A helical minibinder against bacterial phosphoribosylpyrophosphate synthetase

The surface we are covering on bacterial phosphoribosylpyrophosphate synthetase runs from the side of a helix, across neighboring strands, to a pair of loops. It has a hydrophobic middle, with charged groups around the rim. The structures and outcomes that follow all come from computation, and none from a binding experiment.

Here is the target: MELHAYQTVADAVRDLEKRGFTANFEMIDKKFQAAGSGRTFMSGDLKIVEHYRFEGASDPEELAVVYAIQAVDGTRGNLVDAYGAYANPDLSAFLKDVPISEP

And here is the starting binder, 80 residues long: SVEELKARAEEEIMRIIEANPEKSEKAFRALVDEFIPLMDEAGMTEDEKKRFISSMAASYVYKLVRYLDEQEERERRRNQ

A model of the two together, with the target as the first chain:
């Protein structure tokens, strides 16, 4: 897993898109899907290959996390969630079953 | 309704981004704080509020990314 020091969440997402992680993943009604297409994925279809946490300048709690995700069907995309107290509980539960890529 | 709150959130998020895209994160955090009592008034549970806030955060990030990409594309075309 490569380490990156992005200053903003937008910088991280834009870089991921340039590196081929162009799908926008989302968790809607307990379904993990690629936005626009509506294609759904099970946790076993996916692999987290990178992740990045972002803190607010005046707030010590982490407020966002970005994941780079690869699916078995070749889809590569990114996923944004709130972190800490506001993290999506459905997404948190789902991601616990998603393997993290080995180097 | 929750649907109406979602539509308002989407509008306010774009307004915040358009006003100052490079320094919009603080304004977005303030918007979330402003929406919490509205979610309470709508009768949302704690988990529903978390899902709503998570959705707001994702919407903000992707709208900001698209806005910045569009501005760069417009400037690139203008400089050709």

The binder's third helix makes most of the contact. Its V61, Y62, L64 and V65 lie over a patch formed by the target's V9, A10, V13 and V80, with salt bridges to the target's R14 on one side and D90 on the other. Its second helix reaches the target's D59 and Y86. Each mutant is made from the best design so far and compared with it, and every edit is in the binder.

We begin with D47G, R51H, V61I and D69L together, and predicted affinity falls sharply. In the starting design, D47 rests on the target's P89, V61 sits against its V9 and V80, and R51 and D69 form salt bridges with its D90 and R14. The mutant has no reliable docked structure. Losing charge pairs at both ends while enlarging a central residue could explain this, but we cannot single out an edit.

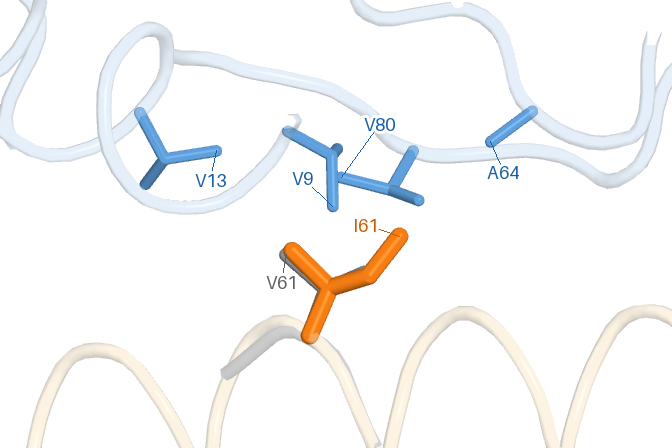
V61I near the target's V9, V13 and V80, with the mutant laid onto the earlier pose and the old side chain gray, the new one orange and target residues blue. Each close-up shows one of several predicted models, with close polar atoms joined by dashes; a bond that most other predictions lack is treated as absent in the text.

With E73A, predicted binding is essentially unchanged. Neither glutamate nor alanine at this third-helix position keeps a steady contact with the target, so the charge appears to matter little. We keep the starting design.

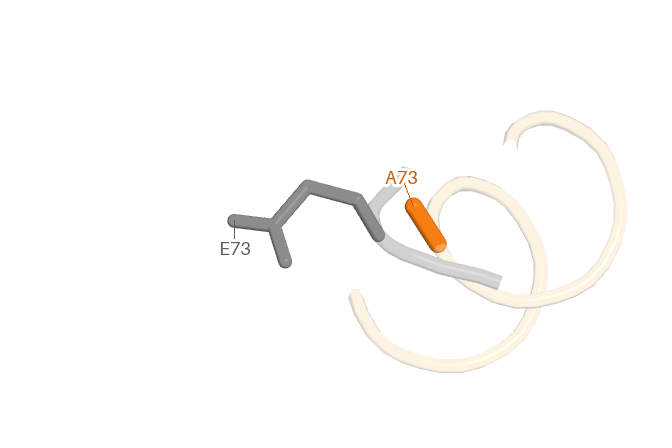
E73A, with no target residue close enough to draw.

S54F is predicted to diminish binding. The serine, on the third helix, hydrogen-bonds to the target's D81 and lies against N88. Phenylalanine touches the target's D81, A82, N88 and L91, but cannot make that bond. Elsewhere the binder gains contact with Y83 and loses its hold on D59, L63 and P89. The ring probably shifts the binder away from a fit that the small hydroxyl allows, and we leave it behind.

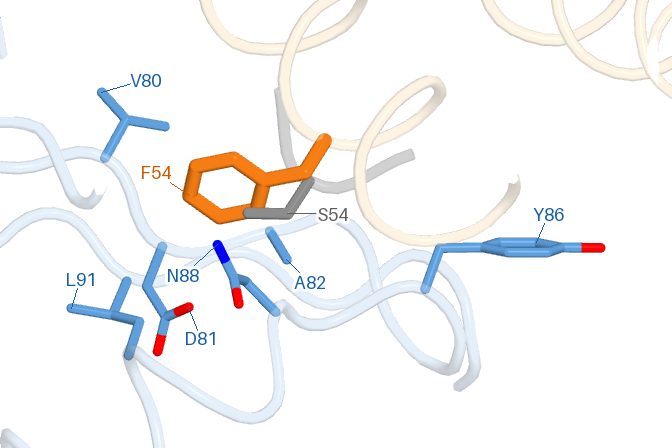
S54F among the target's D81, A82, N88 and L91.

R29E, on the second helix, is predicted to boost binding. Arginine forms a salt bridge with the target's D59 and leans on L63. Glutamate instead settles against the target's G56 and A57, hydrogen-bonding to the backbone of A57 and S58 and to the S58 side chain. A carboxylate is a good acceptor for backbone NH groups and hydroxyls, which may be why it suits this loop here. We carry E29 forward.

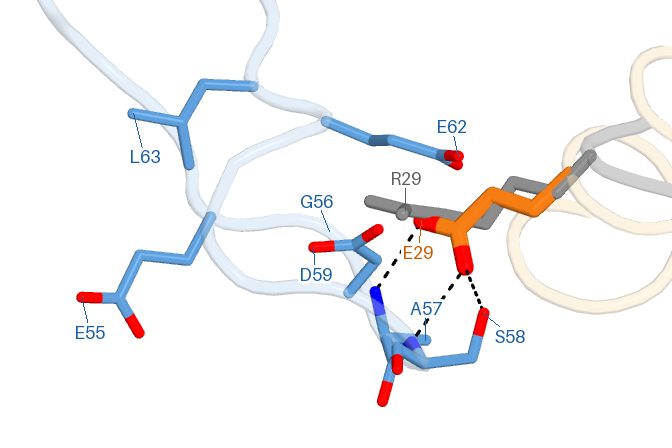
R29E beside the target's G56, A57, S58, D59 and L63.

F52M leaves predicted binding about where it was. This third-helix position has no lasting target contact with either hydrophobic side chain, and the phenylalanine stays.

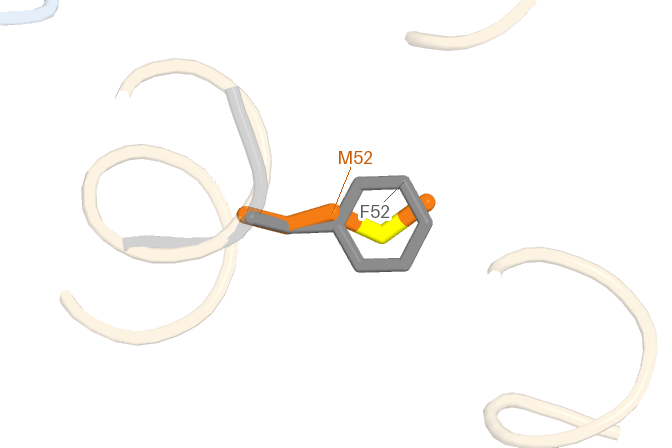
F52M, with no target residue near enough to be shown.

For E25D, predicted binding is again unchanged. The second-helix glutamate only grazes the target's E55, G56 and A57, and the shorter aspartate only grazes T8. Trading one marginal contact for another seems to count for little, so we retain E25.

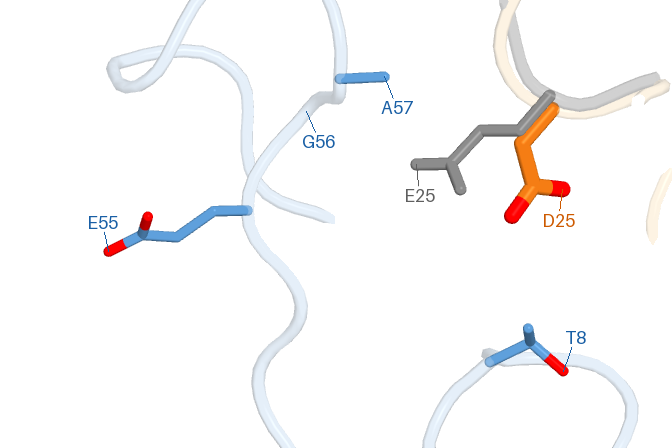
E25D with the target's T8, E55, G56 and A57.

L68Q is computed to be unfavorable. Both residues lie against the target's R14 from the third helix, so the contacts alone do not explain the loss. Leucine may be a better partner than a polar amide for the hydrocarbon stretch of the arginine. We keep L68.

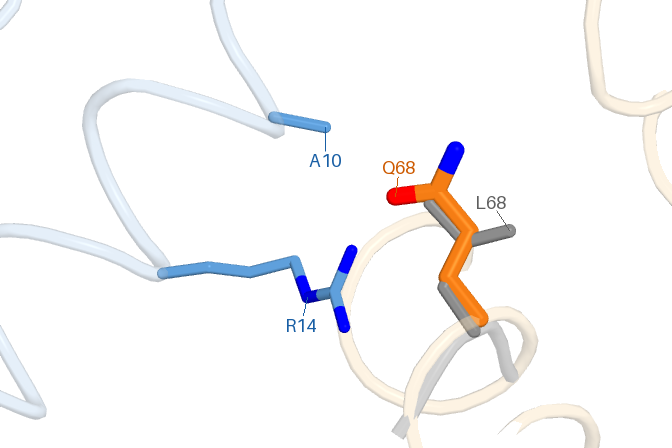
L68Q next to the target's A10 and R14.

Now take I36V, V61M, L68K and D69W together: predicted binding is greatly reduced. Beforehand, I36 brushes the target's Y86, V61 meets V9 and V80, and L68 and D69 both engage R14. Afterward, no dependable pose emerges. The edits put a positive charge beside the target's arginine, remove one of its acidic partners and lengthen a central side chain. Any of these could contribute, and the set is dropped.

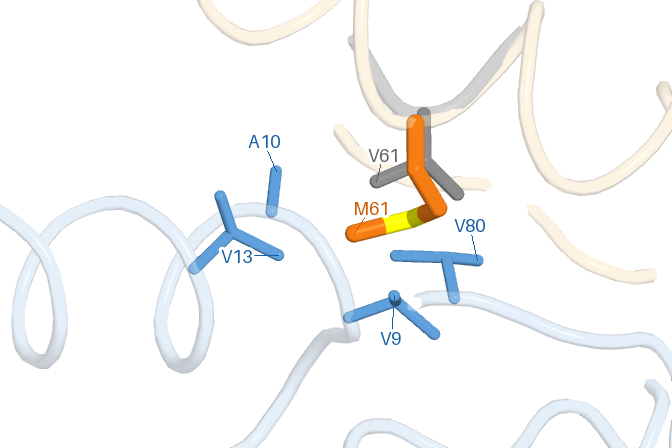
V61M near the target's V9, A10, V13 and V80, with the mutant overlaid on the earlier pose.

Predicted affinity rises with A57T. The binder's alanine, on the third helix, only just reaches the target's V80 and A82, whereas threonine sits firmly against A82. No new hydrogen bond appears, so the likely benefit is a slightly larger side chain filling a gap. T57 joins E29 in the best design so far.

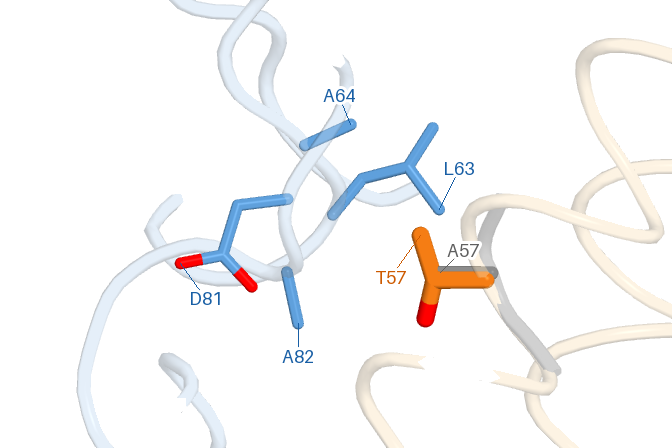
A57T with the target's L63, A64, D81 and A82.

The combination E29Q, D47S, V61A and V65L is computed to be strongly unfavorable. Q29 keeps contact with the target's G56 but lacks the glutamate's hydrogen bonds to the loop, and S47 scarcely reaches P89. A61 still touches the target's V9 and V80, while L65 keeps V13 and R14 but loses A10. The binder's Y62 also loses its bond to the backbone of the target's N78. The interface seems to loosen in several places at once, and we take none of these edits.

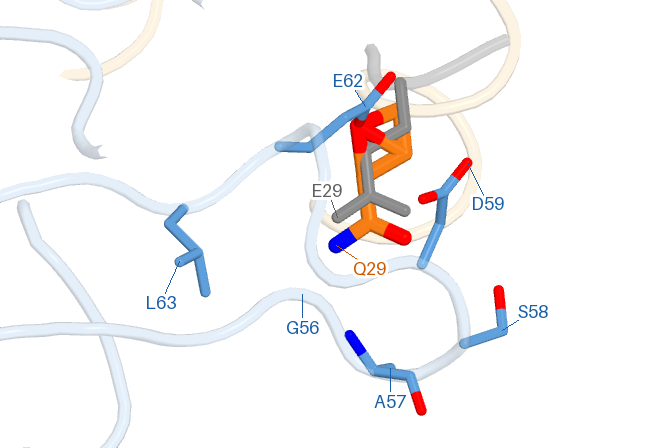
E29Q beside the target's G56, A57, S58 and D59.

V65F, on its own, makes predicted affinity fall steeply. Valine nestles against A10, V13 and R14 on the target's helix. Phenylalanine touches all of these and extends to E17, but the salt bridge from the binder's D69 to R14 disappears. The ring is probably too bulky for this spot, so touching more of the target does not mean fitting it better. Valine stays.

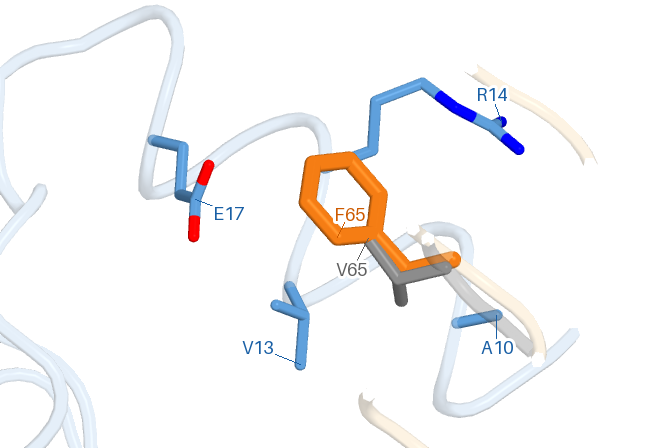
V65F against the target's A10, V13, R14 and E17.

With E4A, I36L, I53V and Y60W together, predicted binding is improved. Position 4, on the first helix, stays clear of the target. L36 rests properly on the target's Y86, which isoleucine only brushed, and V53 maintains its contact with that ring. W60 reaches the target's V9 and L63, where tyrosine had no steady contact. The binder's E25 also gains a hydrogen bond to the backbone of the target's A57, while E29 packs less against that residue.

Fuller hydrophobic coverage is a plausible reason for the gain, though we cannot credit any one edit. All four go into the best design so far.

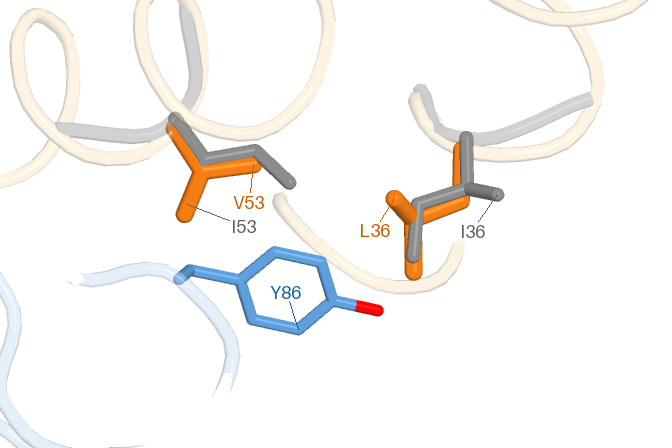
I53V and I36L beside the target's Y86.

Predicted binding is reduced by V65H. Histidine keeps contact with the target's V13 and R14 and adds a hydrogen bond to E17, but gives up A10. As with phenylalanine, a ring seems to fit less well than compact valine, and the new bond does not appear to compensate. We stay with V65.

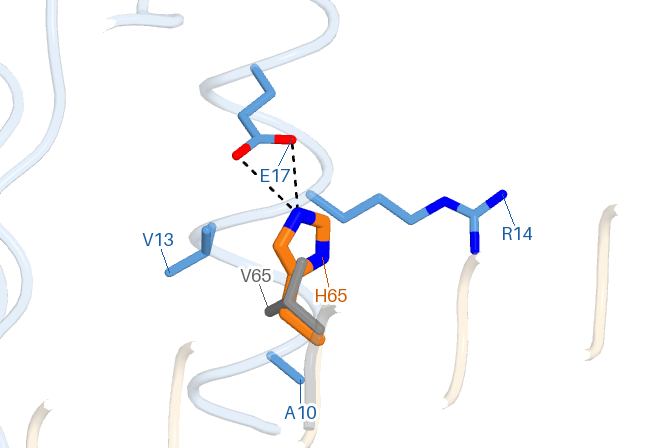
V65H with the target's A10, V13, R14 and E17.

E25M makes no appreciable difference to predicted binding. By now the glutamate bonds to the backbone of the target's A57 and touches L63; methionine simply packs against both. Nearby, the binder's E29 regains contact with A57 and trades its bond to the S58 side chain for one to the D59 backbone. These exchanges may roughly cancel, and E25 remains.

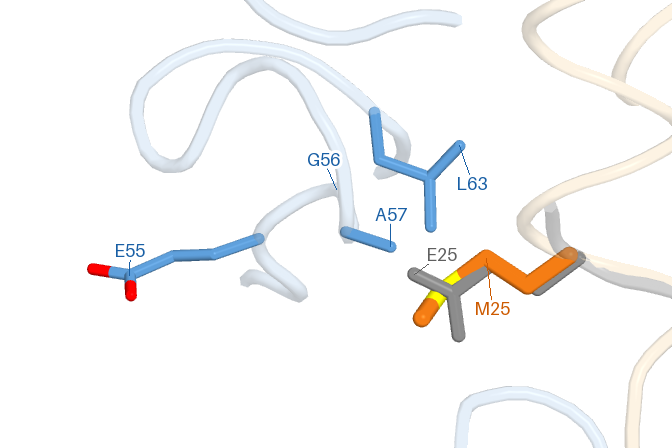
E25M near the target's G56, A57 and L63.

E29R restores the original arginine, and predicted binding is about the same. The glutamate's hydrogen bonds to the target's A57 and S58 are lost, as is the one from the binder's E25. Arginine instead forms salt bridges with the target's D59 and E61, bonds to the E61 backbone and touches L63. So glutamate's earlier advantage seems to depend on the rest of the design, and this loop can accommodate either charge. We keep E29.

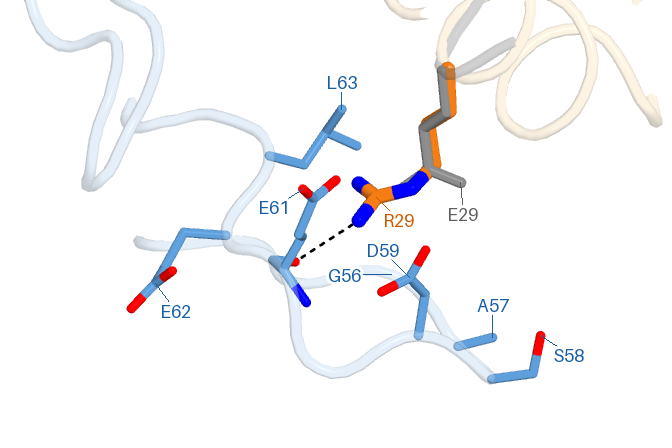
E29R with the target's A57, S58, D59, E61 and L63.

K26R, V53W, V65D and L68H together are predicted to diminish binding severely. Position 26 skims the target's S58 either way, W53 still lies on Y86, and H68 presses on R14, which leucine now only brushes. D65 forms a salt bridge with the target's R14, but abandons the packing on A10 and V13 and sits close to the like charge of E17. The binder's Y62 again loses its bond to the N78 backbone. The aspartate is a reasonable suspect, given the other results at 65, but it is not tested alone. We discard the set.

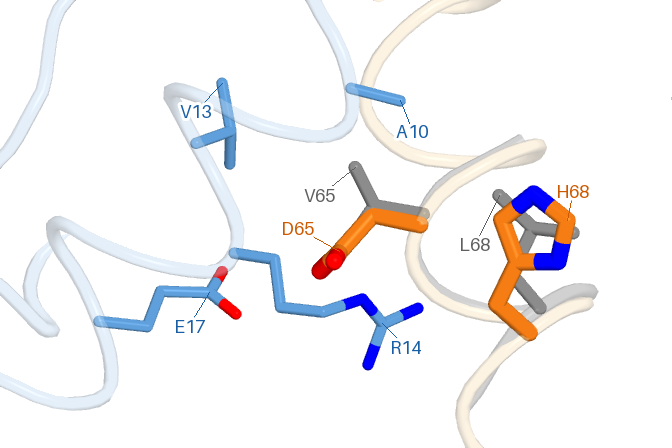
V65D and L68H facing the target's A10, V13, R14 and E17.

Predicted affinity holds steady with E72D. Both acids form a salt bridge with the target's R14, whose long, flexible side chain can presumably meet either length. E72 is retained.

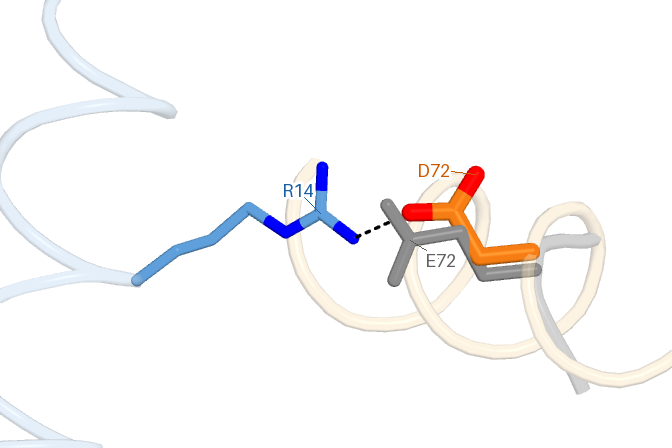
E72D and the target's R14.

With E29Q alone, predicted binding is effectively unchanged. Glutamine keeps hydrogen bonds to the target's A57 backbone and S58 side chain and adds contact with L63, although the bond to the S58 backbone goes, along with that from the binder's E25. A neutral amide apparently serves here too, which suggests this edit was not the main problem in its earlier combination. E29 stays.

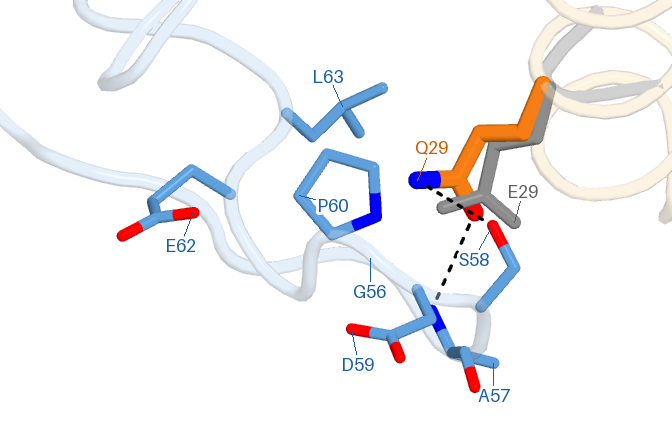
E29Q beside the target's G56, A57, S58 and L63.

The best design overall therefore carries E4A, R29E, I36L, I53V, A57T and Y60W. Its modelled interface is confident, and its predicted binding is far better than that of the starting design.

Here is its sequence: SVEALKARAEEEIMRIIEANPEKSEKAFEALVDEFLPLMDEAGMTEDEKKRFVSSMTASWVYKLVRYLDEQEERERRRNQ

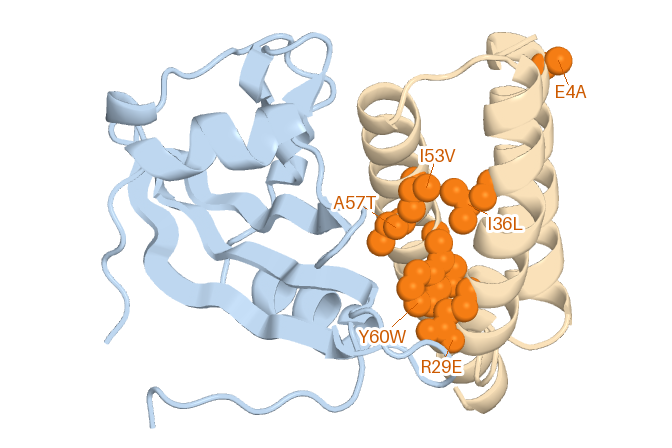
The final complex, with the target pale blue, the binder pale orange and the side chains that differ from the start shown as orange spheres.

So what does this target want? The predictions favor a closely fitted hydrophobic center on the binder's third helix. That means compact valine at 65 against the target's A10, V13 and R14, threonine at 57 against A82, and leucine over glutamine at 68. The favored design also has V61 and W60 over the target's V9, Y62 bonded to N78, and L36 and V53 on Y86, although their individual contributions are not isolated.

Around that center, the predictions favor a small hydrogen-bonding residue at 54 for the target's D81. The best design keeps acids at 69 and 72 facing the target's R14, with either acid serving at 72, and arginine at 51 facing D90. Position 29 suits a long polar side chain that engages the target's loop from G56 to E61, with glutamate, glutamine and arginine comparable in the final setting. Positions 25, 52 and 73 tolerate the replacements tried.

What the predictions argue against is a ring at 54 or 65, even when it adds contacts. They also counsel caution with changing position 61 while removing the acid at 69, since both mutants that do so, alongside other edits, lose a reliable pose.